Student: Which surface of this bacterial peptidyl-prolyl cis-trans isomerase does the nanobody cover?

The target is: MITFKTNLGDIKIELDFDKAPITAKNFQQYAQDGFYNGTIFHRVIKGFMAQGGGFEPGMAEKDSREPIKNEASNGLSNKRGTLAMARTQDPHSASAQFFINLVDNDFLNFKDESLHGWGYCVFGEVTEGMEVVDKMALVETGRMGFHDDVPKDEIIIQETLVE

The starting nanobody is: EVQLVESGGGLVQPGGSLRLSCAASGFSFRHNNMYWVRQAPGKGLEWVSEINYRGDEKKYPDSVKGRFTISRDNAKNTLYLQMNSLRPEDTAVYYCAKEISQPGGQPIIYRGQGTLVTVSS

Here is the predicted structure of the unmutated complex.
Amino acid sequence: MITFKTNLGDIKIELDFDKAPITAKNFQQYAQDGFYNGTIFHRVIKGFMAQGGGFEPGMAEKDSREPIKNEASNGLSNKRGTLAMARTQDPHSASAQFFINLVDNDFLNFKDESLHGWGYCVFGEVTEGMEVVDKMALVETGRMGFHDDVPKDEIIIQETLVE
Amino acid sequence: EVQLVESGGGLVQPGGSLRLSCAASGFSFRHNNMYWVRQAPGKGLEWVSEINYRGDEKKYPDSVKGRFTISRDNAKNTLYLQMNSLRPEDTAVYYCAKEISQPGGQPIIYRGQGTLVTVSS
Repeated sequence: MITFKTNLGDIKIELDFDKAPITAKNFQQYAQDGFYNGTIFHRVIKGFMAQGGGFEPGMAEKDSREPIKNEASNGLSNKRGTLAMARTQDPHSASAQFFINLVDNDFLNFKDESLHGWGYCVFGEVTEGMEVVDKMALVETGRMGFHDDVPKDEIIIQETLVE
Repeated sequence: EVQLVESGGGLVQPGGSLRLSCAASGFSFRHNNMYWVRQAPGKGLEWVSEINYRGDEKKYPDSVKGRFTISRDNAKNTLYLQMNSLRPEDTAVYYCAKEISQPGGQPIIYRGQGTLVTVSS
């Protein structure tokens, strides 16, 4: 179990080591290393998702480890409250960044092993503090450099507990 | 901050060669797939090459396949494009690029200022 202690409150997360073994282990390692401490939720879209885990205040990108393979074919769905790995268009480019689904996002689910069909690997879910995640969607957003949907009042992970 | 600085462009005759370089800083270059894109005068952006973070998978559109070679030196945070058998239609500003992760959104491509390649007699 992982707890993000944010300036908006605490979020408790359970990881699925059975269905997403590589992804859950990777996320846990980042958490144990303190990588997420001081990072922000830098892209938040009301009615969609909240994305974080890669940037510090001012959109300073953190140095991450190697990408991992995409485990999206694991049978888990991008339902409200689940965590999935963010990535670029390369299906196997996820490293540290993640997002929390604010609603059911079926269009993000695995369809096939094509470029557009890979989807996004769900690897865990919020077990406590989903109301904290919902508060993120109420924060006003704007543009910062190339990035849209950036919270104007930062939403920051102050501490990470791994139990 | 992410910085990508392209160099090596210039004027070259058809059939000639150029080697482009891109100095990268402000992100984990060694763990990111990297791209070359180009923009000919009055045209949109065109993907020219892609290399995975290890440097062992390389991709090219048919228009440049067999003539262009992408490579990277992860110890020097540098991306390269070797361009051989250049043609007038290769005239463009060439950009080194990385993609920004935006699940569910339009891809965003972080690129430098570019370097001009002119292929003319």

Tutor: CDR1 and CDR2 meet a charged target loop running from Glu61 to Pro67. CDR3 follows the target's Ala86 to Gln89 and reaches its strand residues Arg43, Gln51 and Phe99. Numbering is sequential along each chain, not an antibody scheme. Structures and outcomes alike are computed, with no assay behind them.

Student: What does Gly104Pro do in CDR3?

Tutor: It gives a predicted loss. Glycine only grazes the target, whereas proline rests against its Phe48, Phe107 and Leu108. Elsewhere, binder Arg30 loses its salt bridge to target Asp63. Glycine's small size or backbone freedom may matter more than added hydrophobic contact.

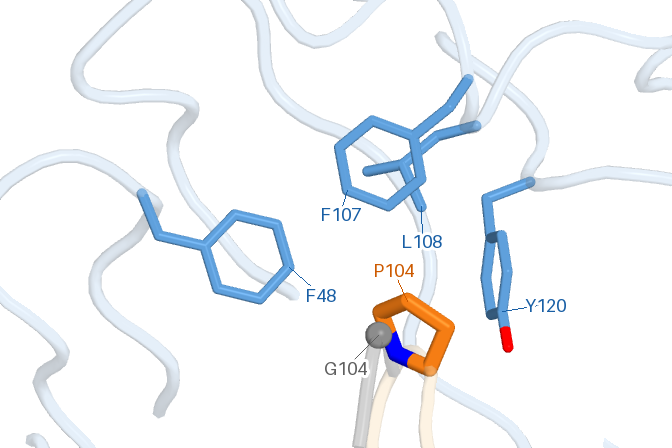
Gly104Pro is shown with the old residue gray, the new one orange, and target Phe48, Phe107, Leu108 and Tyr120 blue. Each close-up shows one of several predicted models, with close polar atoms joined by dashes; the text counts only contacts that most of the models share.

Student: And Ser101Ala/Gln102Tyr?

Tutor: Also a predicted loss. Alanine gives up serine's hydrogen bond to the target's Arg87 backbone. Residue 102 leaves target Arg43 for Thr88, its backbone now bonding to Arg87 and Tyr120. Leaving Arg43 may be costly, but neither replacement is isolated.

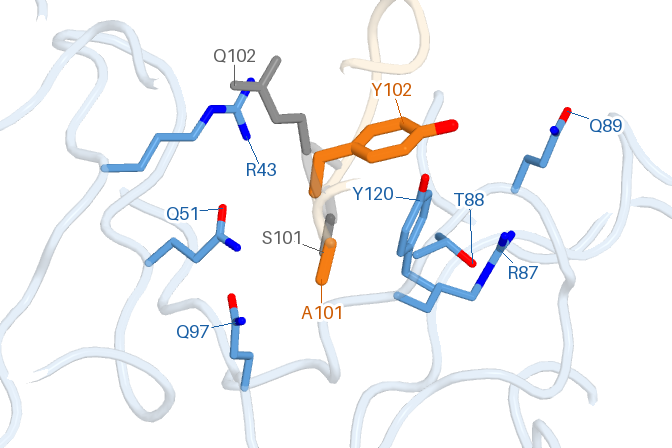
Ser101Ala/Gln102Tyr appears among target residues including Arg43, Arg87, Thr88 and Tyr120.

Student: What about removing a charge with Glu99Gln?

Tutor: The prediction is essentially unchanged. Both side chains lie against target Thr88 and Gln89 and hydrogen-bond to the latter's backbone, so the charge seems dispensable.

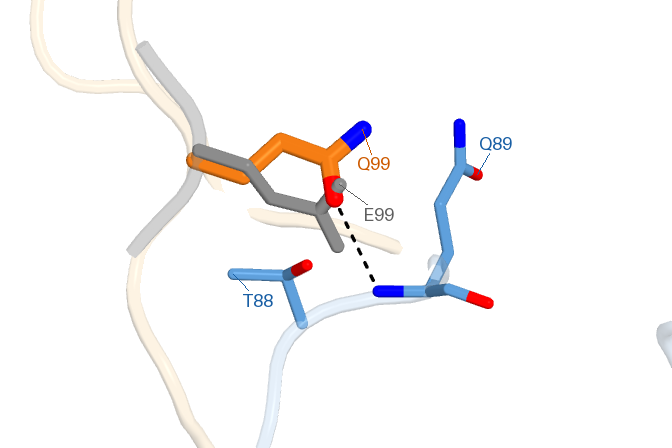
Glu99Gln sits beside target Thr88 and Gln89.

Student: How does Tyr53Phe/Glu99Asp fare?

Tutor: It brings a predicted loss, leaving the start as the working design. In CDR2, phenylalanine keeps tyrosine's contact with target Glu66 and Pro67. The shorter aspartate hydrogen-bonds to target Gln89 but no longer packs against it. Either reduced reach or the missing hydroxyl could be responsible.

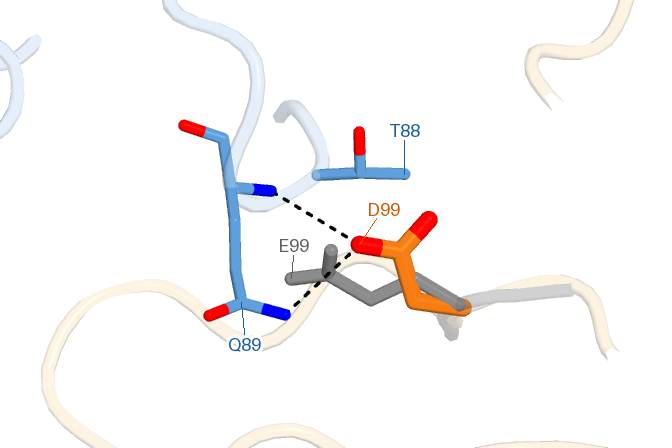
Glu99Asp is drawn with target Thr88 and Gln89.

Student: What happens with His31Phe in CDR1?

Tutor: A predicted gain makes this variant the working design. Histidine hydrogen-bonds to the backbone of target Ser64 and Arg65. Phenylalanine gives that up but extends the packing along Arg65 and Glu66 to Pro67. Binder Tyr53 and Arg54 gain a hydrogen bond and a salt bridge, respectively, to target Glu66, although binder Arg30 loses its bridge. Even charged loops expose nonpolar carbon atoms, which plausibly suit a hydrophobic ring.

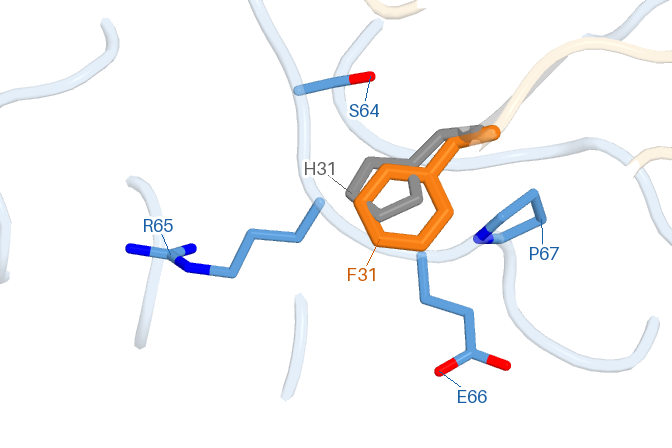
His31Phe faces target Ser64, Arg65, Glu66 and Pro67.

Student: And Gly26Ala, in the same loop?

Tutor: No appreciable change is predicted. Either residue merely brushes target Glu61, and glycine stays.

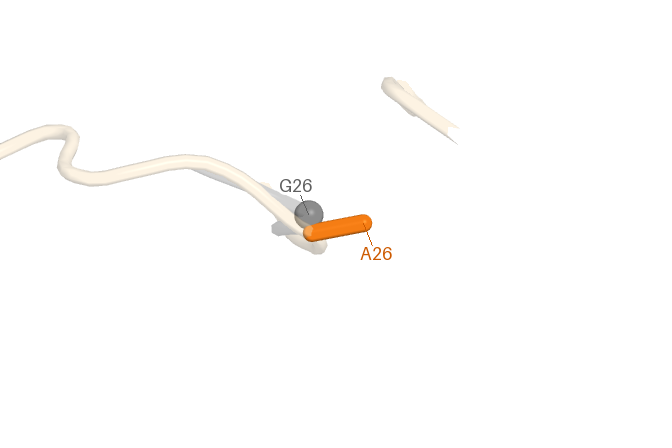
Gly26Ala is shown with no target residue near enough to draw.

Student: What does Ser101Ala/Tyr110His do?

Tutor: It yields a predicted gain, and both CDR3 replacements join the working design. Alanine loses the hydroxyl's bond to target Arg87 but keeps its backbone bond to target Gln51. Histidine, like tyrosine, leans on target Phe146. Binder Ile100 now meets Phe146 too, and binder Gln102 gains hydrogen bonds to target Arg43 and Arg87, while binder Pro103 loses some packing. The loop may settle differently, but this variant cannot apportion the credit.

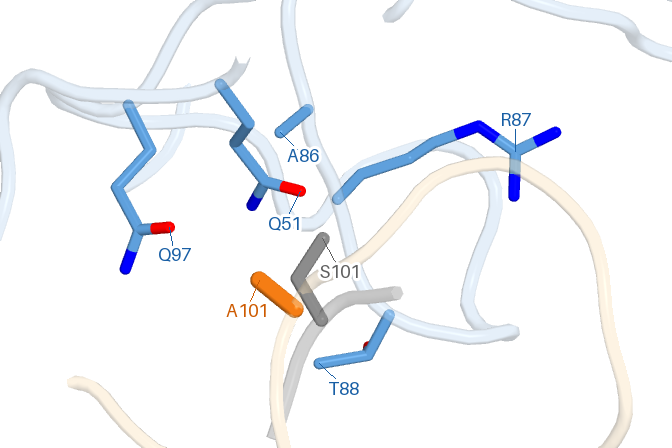
Ser101Ala is surrounded by target Gln51, Ala86, Arg87, Thr88 and Gln97.

Student: What about Gln102Arg/His110Tyr?

Tutor: The prediction stays level, so neither is kept. Arginine forms a salt bridge with target Asp148, but trades glutamine's hydrogen bond to target Arg43 for a close approach of like charges. Tyrosine adds packing and a hydrogen bond to target His147. These effects may cancel.

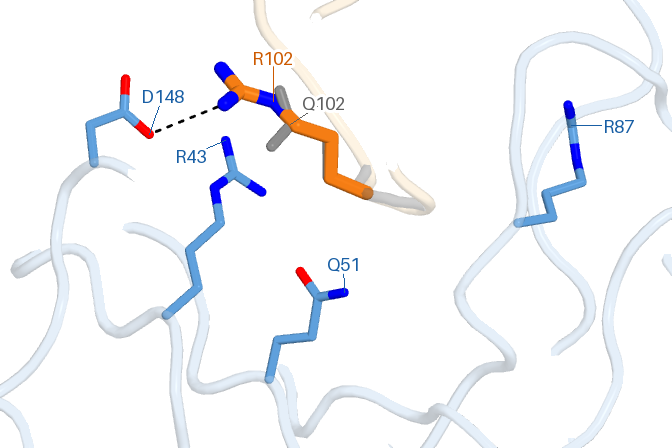
Gln102Arg appears with target Arg43, Gln51, Arg87 and Asp148.

Student: And Ser28Asp/Glu99Asp?

Tutor: The predicted loss is large. This variant cannot be placed reliably on the target, so its contacts are unknown. In the working design, Ser28 hydrogen-bonds to target Asp63 and the Ser64 backbone, and an aspartate there might be repelled. Binder Asp99, present in an earlier loss, may contribute too.

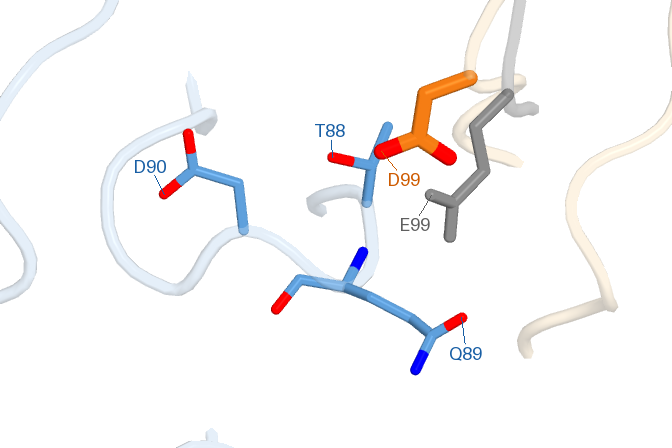
Glu99Asp is laid onto the earlier design's pose, beside target Thr88, Gln89 and Asp90.

Student: How does Asn33Arg/Ile108His compare?

Tutor: It comes out about even and is set aside. In CDR1, arginine turns a hydrogen bond with target Asp90 into a salt bridge. In CDR3, histidine bonds to the backbone of target Phe146, a residue isoleucine only skims. However, binder Gln102 loses its hydrogen bonds, possibly offsetting those additions.

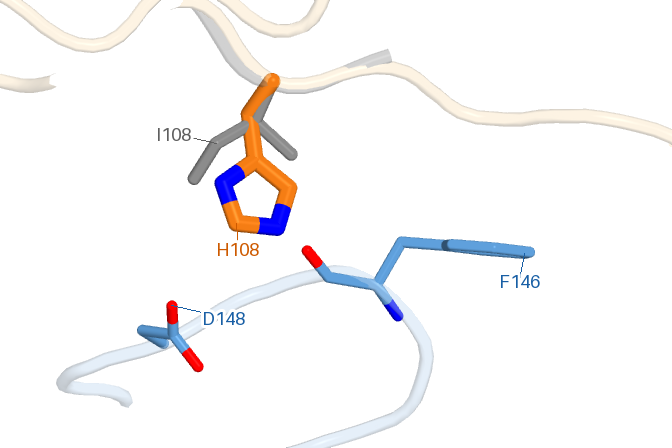
Ile108His lies near target Phe146 and Asp148.

Student: What about Phe31Tyr/Lys98Arg?

Tutor: Neither gain nor loss is predicted, and the working design stands. Tyrosine covers the same target stretch, Arg65 to Pro67, and arginine preserves lysine's salt bridge to target Glu61. Keeping the ring and the positive charge appears sufficient, despite some contacts lost elsewhere in CDR3.

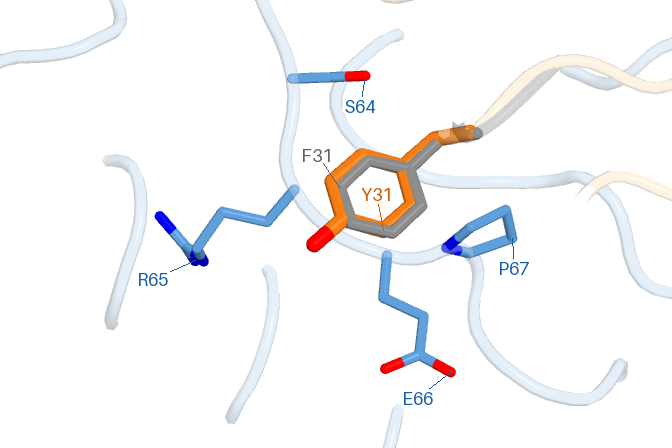
Phe31Tyr is shown against target Ser64 through Pro67.

Student: What if Ala101Ser restores the serine alone?

Tutor: The prediction hardly moves, so alanine stays. Serine regains its bond to the target's Arg87 backbone, while binder Gln102 loses its bonds to target Arg43 and Arg87. This points toward binder His110 as the source of the earlier paired gain, though tentatively, since reverting it alongside Gln102Arg is neutral.

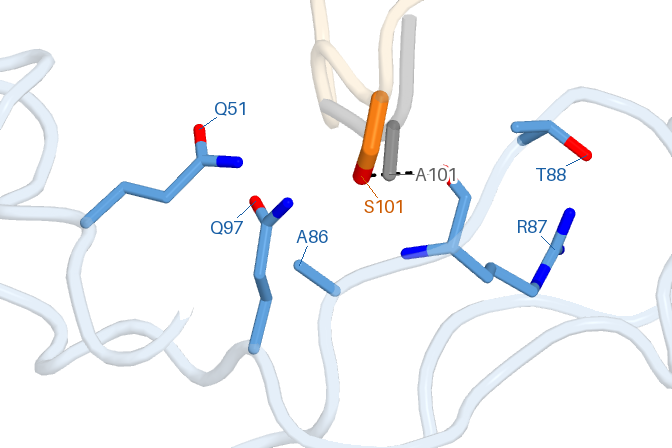
Ala101Ser sits among target Gln51, Ala86, Arg87, Thr88 and Gln97.

Student: And Gly104Trp?

Tutor: That is a predicted loss. Tryptophan adds packing against target Phe107 and Leu108, plus a backbone hydrogen bond to target Tyr120. Those contacts don't explain the result. As with proline, the loop may need glycine's compactness or flexibility.

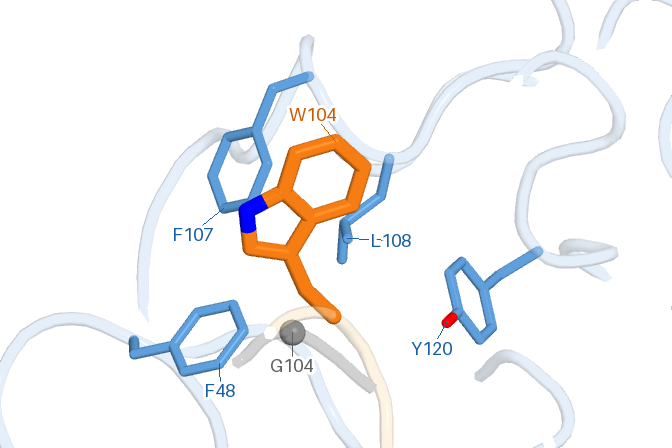
Gly104Trp is drawn with target Phe48, Phe107, Leu108 and Tyr120.

Student: What does Ile108Thr/Ile109Phe do?

Tutor: It produces a predicted gain, and both enter the working design. These CDR3 positions only skirt target Phe146 before and after, with phenylalanine also grazing target Gln89. Farther away, binder Phe27 gains contact with target Glu61. The local contacts offer little explanation, so an effect on loop shape is only a guess.

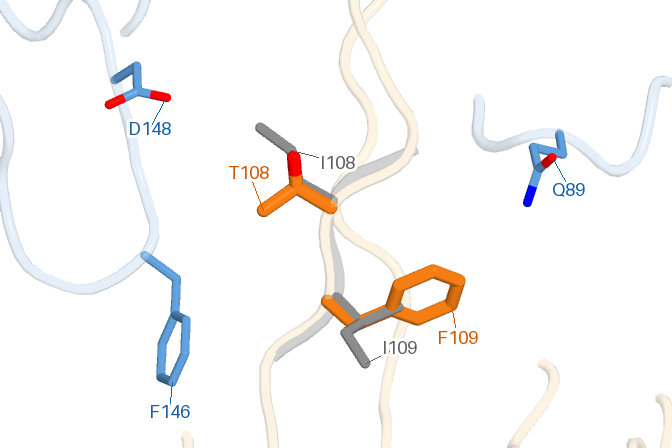
Ile108Thr/Ile109Phe appears near target Gln89, Phe146 and Asp148.

Student: And Tyr53Lys/Gly104Glu?

Tutor: A large predicted loss follows. Lysine forfeits tyrosine's hydrogen bond and packing with target Glu66 and scarcely reaches Pro67. Glutamate bonds through its backbone to target Tyr120, but puts a charge against the target's hydrophobic Phe107 and Leu108. Both replacements plausibly hurt.

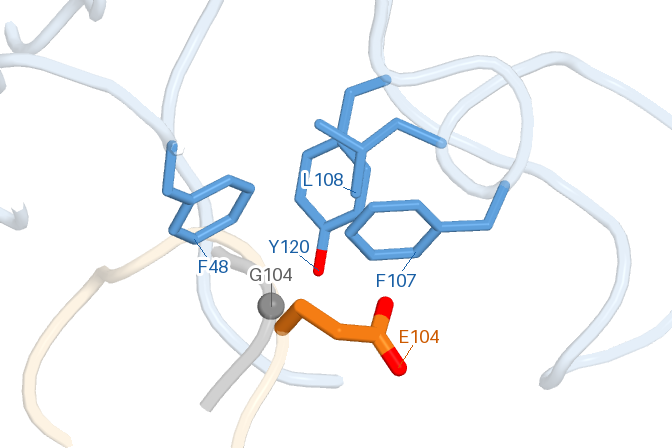
Gly104Glu faces target Phe48, Phe107, Leu108 and Tyr120.

Student: Which design is best overall?

Tutor: The one carrying His31Phe/Ser101Ala/Ile108Thr/Ile109Phe/Tyr110His. It shows a large predicted gain over the start, with a confidently modelled interface.

Its sequence is: EVQLVESGGGLVQPGGSLRLSCAASGFSFRFNNMYWVRQAPGKGLEWVSEINYRGDEKKYPDSVKGRFTISRDNAKNTLYLQMNSLRPEDTAVYYCAKEIAQPGGQPTFHRGQGTLVTVSS

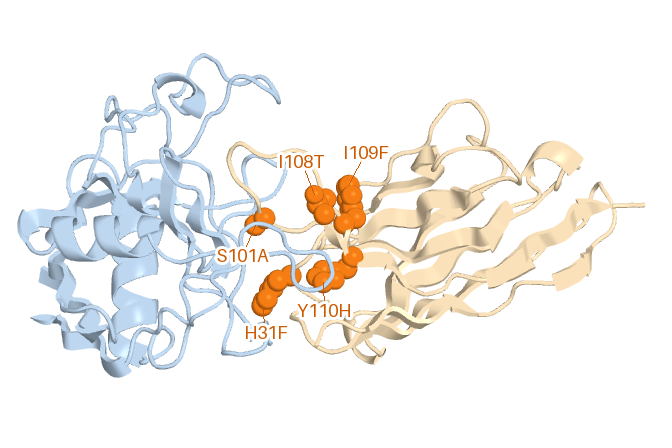
The whole final complex has the target pale blue, the binder pale orange, and side chains that differ from the start as orange spheres.

Student: So what does this target want from a binder?

Tutor: Along its charged loop, the predictions favor aromatic rings: phenylalanine or tyrosine at binder position 31 and tyrosine at 53. Beside them, binder Ser28 bonds to target Asp63, and a positive residue at 98 pairs with target Glu61. Binder Asn33 supplies a hydrogen bond to target Asp90.

In CDR3, they favor glutamate or glutamine at 99, a small residue at 101, and Gln102 against target Arg43. Binder Pro103, never varied, nestles against target Ala86, Phe99 and Tyr120. Binder Ile100 and His110 cover target Phe146, with the binder's Thr108 and Phe109 favored as a pair.

The predictions argue against replacing binder Gly104, even when contacts increase. With less certainty, since these occur only in pairs, they also disfavor aspartate at 28 or 99, lysine or phenylalanine at 53, and tyrosine at 102.